The target was a DUF3011 domain-containing protein from Streptomyces.

Target sequence: MVRRIATMALSAAAALPLFVMGPAARAAEQAPPPQLLSCSTSTDGWTGRADCTNNSSQVVAFRAVVVCGFWPDAYGAWVTLNPGGAGWSSATCGGGTGVGSVSWEEG

Starting binder sequence: MLTIKTSDGTFTLERLSDGRFELTFTNDNGVTGASFIREENIDYYLAHARDPELARELREMFARRAQ

Computed backbone of the complex, before any changes:
Amino acid sequence: MVRRIATMALSAAAALPLFVMGPAARAAEQAPPPQLLSCSTSTDGWTGRADCTNNSSQVVAFRAVVVCGFWPDAYGAWVTLNPGGAGWSSATCGGGTGVGSVSWEEG
Amino acid sequence: MLTIKTSDGTFTLERLSDGRFELTFTNDNGVTGASFIREENIDYYLAHARDPELARELREMFARRAQ
Repeated sequence: MVRRIATMALSAAAALPLFVMGPAARAAEQAPPPQLLSCSTSTDGWTGRADCTNNSSQVVAFRAVVVCGFWPDAYGAWVTLNPGGAGWSSATCGGGTGVGSVSWEEG
Repeated sequence: MLTIKTSDGTFTLERLSDGRFELTFTNDNGVTGASFIREENIDYYLAHARDPELARELREMFARRAQ
């Protein structure tokens, strides 16, 4: 007599889609972001630029990250910002099809 | 305006009309950037400068102006 078997096994299969995508997808999407600087990015098609303000109480350095089409990524100068400071970092794609995206990294 | 050449590239320092300093870096590969430094924060900036050649030159410049 195995009335116990029919009720326990079948419910687990319905949770599979949520297990795979729910919390893991949100966690995987949220890599540690640059949290200390407020930045905007811009481009003219060949040069990418990040303009940042440091509203934190720490010294923060950053550089522009420019993804270039069919060309190695370009990186701007490392720029150090005091608390309350502002600055910008910029890089130009050396070839390829120009700027694909502009972002920044904190260091 | 002050120009400071380092092994990594060239810095320029310029005083802006609003009283801040603009410290700009550039090199031959199109790598550029600038920071805006309030005059009262310059000593704090120099304590955290990433480039020792830059820090030395800026300290010398500010020491001369204090005389």

All structures and effects on binding were computed, and none was tested experimentally.

## Variant 1: T32A

The starting binder was the first template, meaning the best design so far. In its fourth strand, T32 formed backbone hydrogen bonds with target A77 and S90 and lay against target W88. With T32A in place, the target was predicted to be engaged worse than by the template, which was kept. The variant could not be placed reliably on the target. Alanine can form the same backbone bonds, so the contacts did not explain the loss.

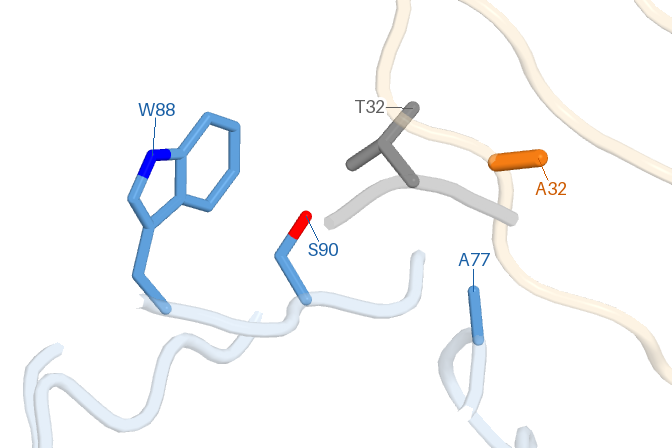
T32A is shown with target A77, W88 and S90, with the old side chain gray, the new one orange and target residues blue. The close-ups each come from a single predicted structure, whose polar contacts are dashed; the discussion ignores those that don't recur across predictions.

## Variant 2: S35R

S35R replaced a fourth-strand serine that only grazed target V79, T80, L81, A86 and G87. Predicted binding strength was far lower than for the template, and the edit was dropped. No dependable complex emerged. The long, charged arginine probably lacked room among so many close neighbors.

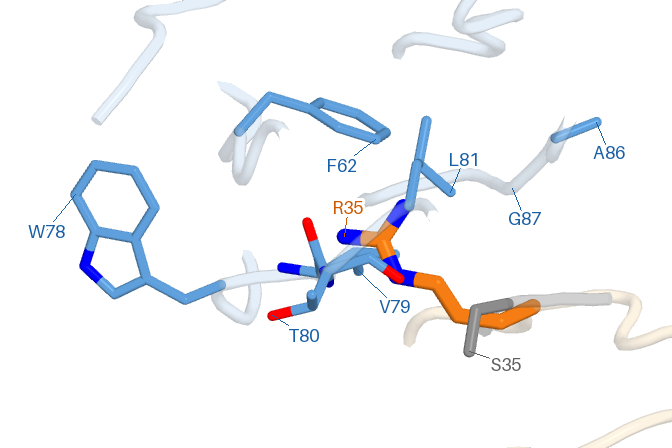
S35R is overlaid on the template's pose, near target V79, T80, L81, A86 and G87.

## Variant 3: A49L

The next edit, A49L, altered a binder loop residue with no consistent target contact. In the model it appeared to enhance binding, and the variant became the template. L49 rested against target T80, suggesting that the longer nonpolar side chain reached a surface that alanine could not.

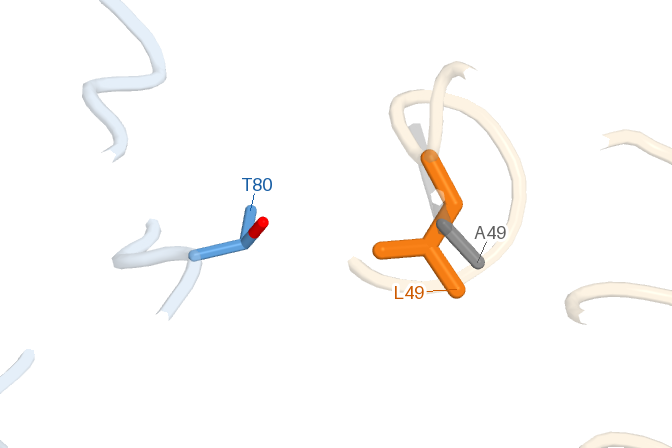
A49L is shown with target T80.

## Variant 4: Y45S

In the binder's first helix, Y45 lay against target T80 and N82. With Y45S in place, modeled engagement was far worse than for the template, so tyrosine stayed. The bound position was uncertain. Serine keeps a hydroxyl but was probably too short to replace the ring's packing.

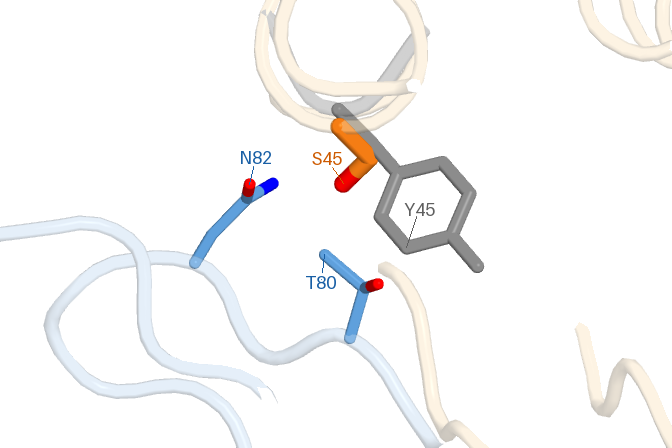
Y45S is overlaid on the template's pose, beside target T80 and N82.

## Variant 5: A34S

A34S added a hydroxyl to a fourth-strand residue that both touched target W88 and hydrogen-bonded with it, backbone to backbone. Computed binding strength was far lower than for the template, and alanine was retained. No reliable arrangement was found. A polar group may have been costly to bury against the tryptophan.

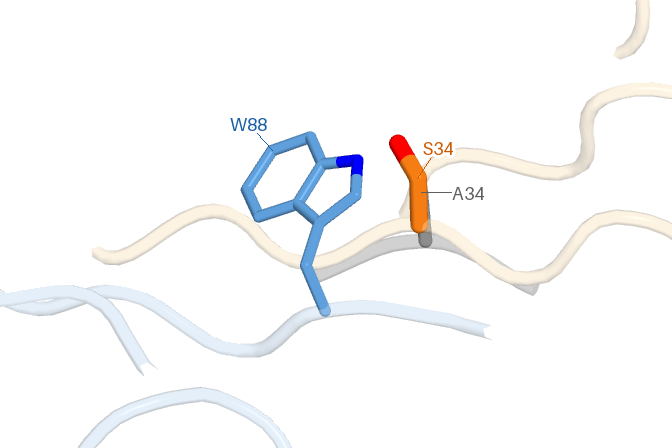
A34S is superimposed on the template's pose, next to target W88.

## Variant 6: L49F

L49F put an aromatic ring in place of the loop leucine that contacted target T80. The edit was predicted to impair binding severely, and leucine remained. The new contacts could not be established. Since leucine outranked both alanine and phenylalanine, the site seemed to reward some reach without accommodating a broad, rigid ring.

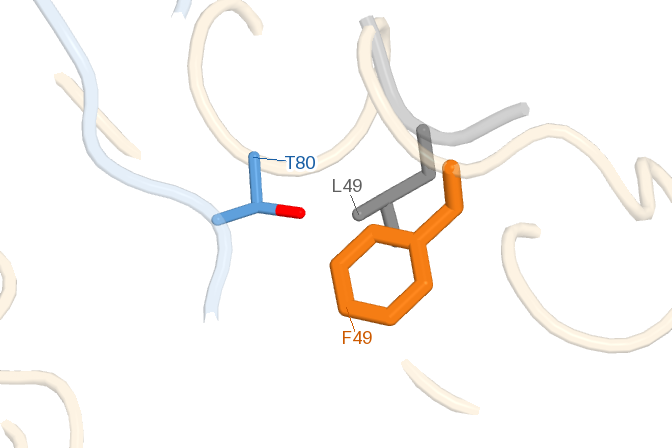
L49F is overlaid on the template's pose, beside target T80.

## Variant 7: Y44W

Y44, in the binder's first helix, touched target V59 and N82. With Y44W in place, the target was expected to be engaged far worse than by the template, and the edit was discarded. The variant had no well-defined placement. The larger indole may have fitted poorly, although loss of the tyrosine hydroxyl could also have mattered.

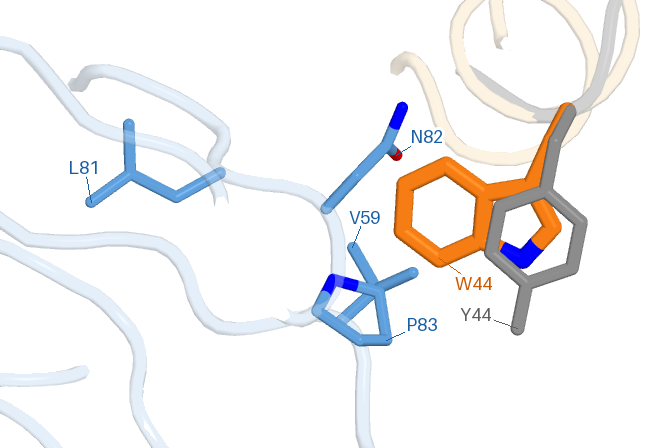
Y44W is superimposed on the template's pose, with target V59, L81, N82 and P83.

## Variant 8: N41D

N41D introduced a negative charge at a first-helix residue whose backbone hydrogen-bonded to target N82. Modeled binding strength fell far below the template's, so asparagine was kept. The complex was uncertain, and a backbone contact alone did not explain the result. Because the two side chains are similar in size, the charge or the lost amide donor was a plausible cause.

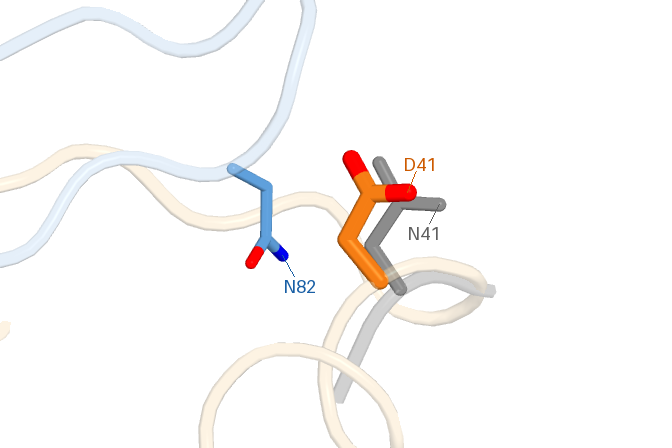
N41D is overlaid on the template's pose, near target N82.

## Variant 9: H48A

H48A removed a first-helix imidazole ring that sat against target V59. In the model this appeared to impair binding greatly, and the template was unchanged. No trustworthy binding geometry was obtained. Alanine was probably too short to maintain the contact with the valine.

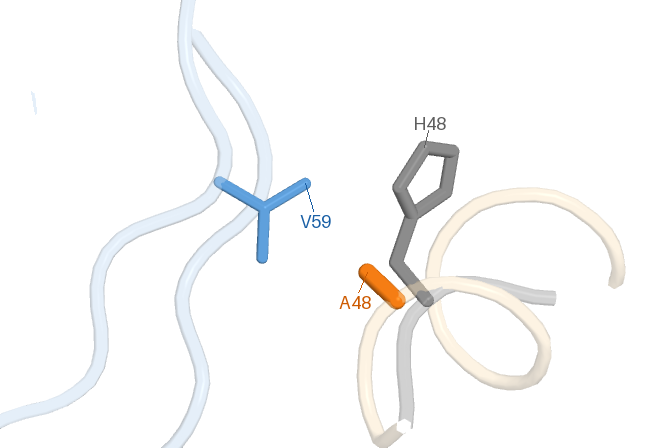
H48A is superimposed on the template's pose, beside target V59.

## Variant 10: F25W

F25, in the binder's third strand, packed against target A77. With F25W in place, predicted engagement was far worse than for the template, and phenylalanine stayed. The variant's contacts were unresolved. The bulkier ring may have crowded A77 or disturbed the binder's own sheet.

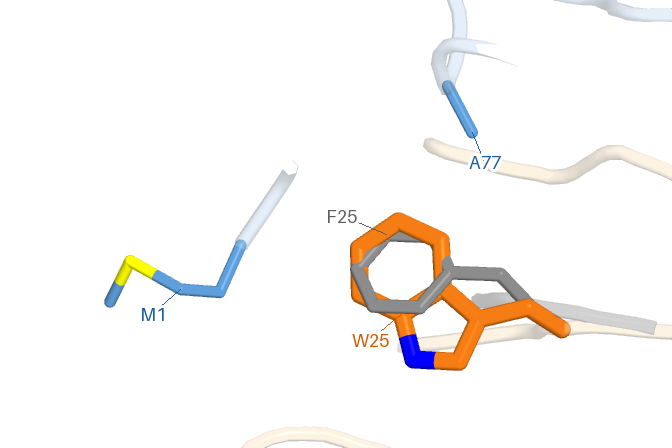
F25W is shown with target M1 and A77.

## Variant 11: G33T

G33T added a side chain at a fourth-strand glycine that lightly brushed target A77, V79, W88 and S89. Binding strength was computed to be far lower than for the template, and glycine was retained. The model gave no convincing complex. A branched side chain here probably obstructed the close approach of the binder and target strands.

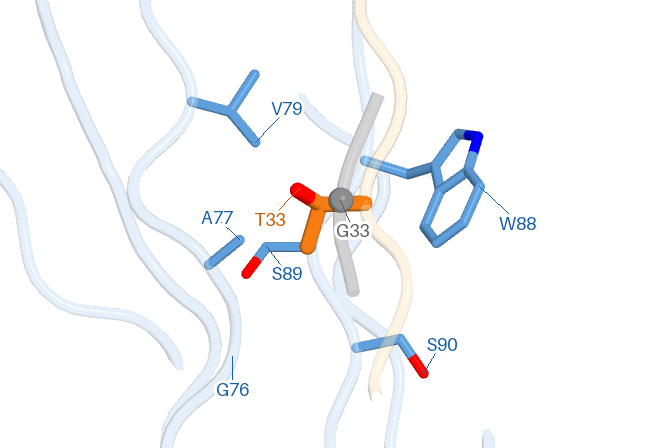
G33T is overlaid on the template's pose, among target A77, V79, W88 and S89.

## Variant 12: H48F

H48F exchanged the helical histidine that contacted target V59 for a slightly larger, nonpolar ring. It was predicted to impair binding sharply and was not carried forward. The binder's position remained uncertain. Taken with H48A, this suggested that the site depended on the particular size or polarity of histidine.

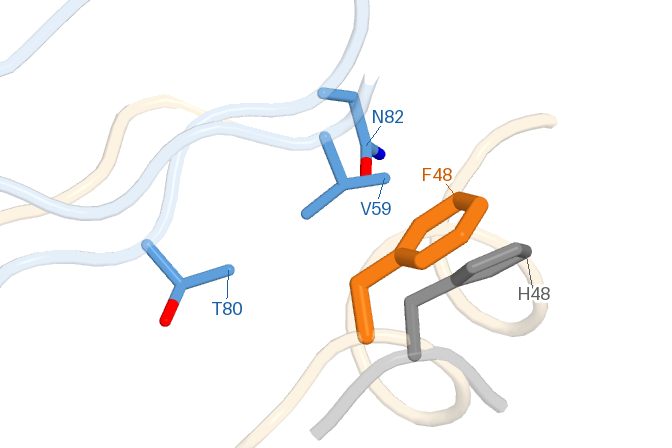
H48F is superimposed on the template's pose, with target V59, T80 and N82.

## Variant 13: T32A

T32A was repeated on the template carrying A49L, where T32 still bonded to the backbone of target A77 and S90 and touched target W88. With this edit in place, the target was predicted to be engaged far better, and the variant became the template.

A32 kept the same backbone bonds and the W88 contact, so the contacts did not account for the gain. The same edit had ranked worse in variant 1, and the two backgrounds differed only at position 49. One possibility was that L49 steadied an arrangement in which a smaller side chain sat more easily beside W88.

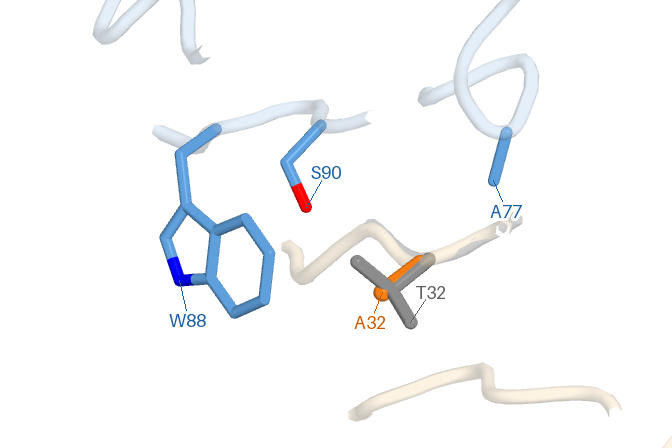
T32A is shown with target A77, W88 and S90.

## Variant 14: I4L

I4L altered a first-strand binder residue that had no persistent contact with the target. Predicted binding strength was higher than for the template, and the edit was carried forward with A49L and T32A. L4 also made no lasting target contact, so the benefit was presumably indirect, perhaps through packing within the binder.

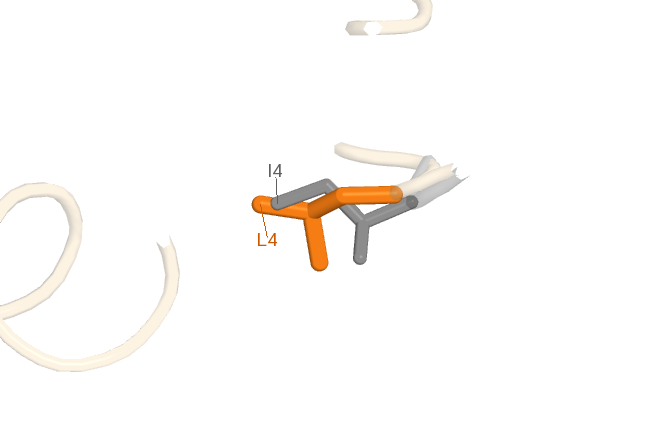
I4L is shown with no target residue close enough to be drawn.

## Variant 15: H48F

H48F was modeled again, now with T32A and I4L present and H48 still against target V59. It appeared to impair predicted binding greatly, so histidine remained. Once more the variant could not be positioned reliably. The preference for histidine thus held in both backgrounds, consistent with a local need for its shape or polar nitrogens.

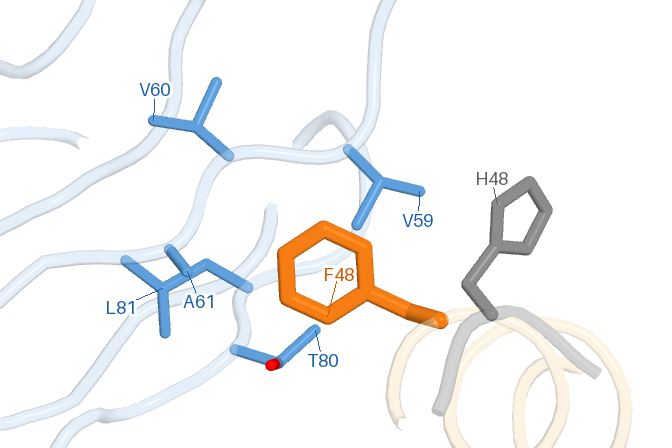
H48F is overlaid on the template's pose, near target V59, V60, A61, T80 and L81.

## Variant 16: A32Y

Binder A32 paired with the backbone of target A77 and S90 and lay against target W88. With A32Y in place, computed engagement was far worse than for the template, and alanine was kept. No dependable complex was obtained. Tyrosine, much larger than alanine or threonine, probably crowded W88 and disrupted the strand pairing.

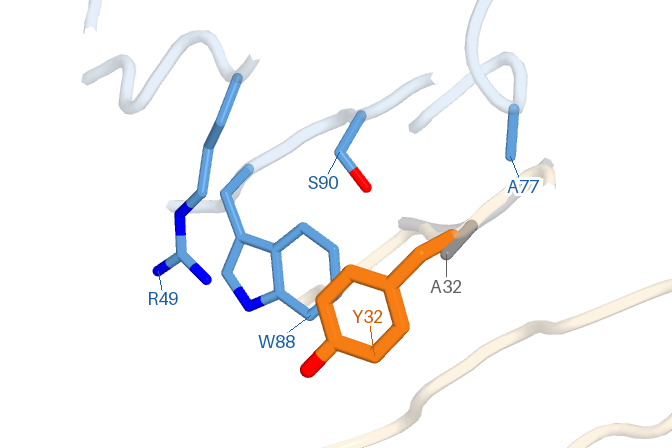
A32Y is superimposed on the template's pose, with target R49, A77, W88 and S90.

## Final design

The best design overall was variant 14, which combined I4L, T32A and A49L. Its predicted binding was far better than that of the starting binder, and its interface was modeled with confidence.

Final binder sequence: MLTLKTSDGTFTLERLSDGRFELTFTNDNGVAGASFIREENIDYYLAHLRDPELARELREMFARRAQ

Relative to the start, binder G30 gained a backbone hydrogen bond with target T92, and binder S35 bonded to the backbone of target T80. Binder Y44 retained only its V59 contact, and binder R50 no longer packed against target A61 and W78. The contact between binder L49 and target T80 seen in variant 3 was not evident in this complex.

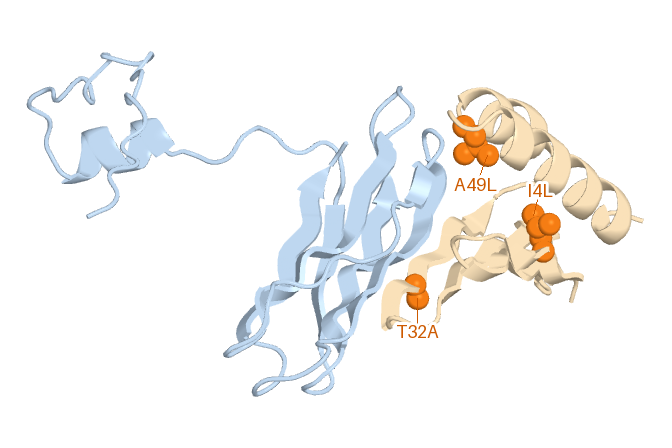
The whole final complex is shown with the target pale blue, the binder pale orange and the side chains that differ from the start as orange spheres.

## What the predictions favored

The predictions favored a binder whose fourth strand paired with the target backbone, joining G30 to target T92, A32 to target A77 and S90, A34 to target W88, and F36 to target A86. The middle of this strand did best with small residues: glycine at 33, alanine at 34, serine at 35 and, once L49 was present, alanine at 32. Binder F25 and V31 added nonpolar packing around target A77, as F36 did over target A86 to W88.

The first helix supplied a second patch, where the models preferred neutral N41 near target N82, Y45 against target T80 and N82, and Y44 and H48 against target V59. Leucine was favored at binder positions 4 and 49, although neither held a steady target contact in the final complex.

The predictions argued against bulkier residues at 33 and 35, a large ring at 32, a hydroxyl at 34 and a negative charge at 41. They also disfavored tryptophan at 25 or 44, phenylalanine at 48 or 49, and removal of the ring at 45 or 48.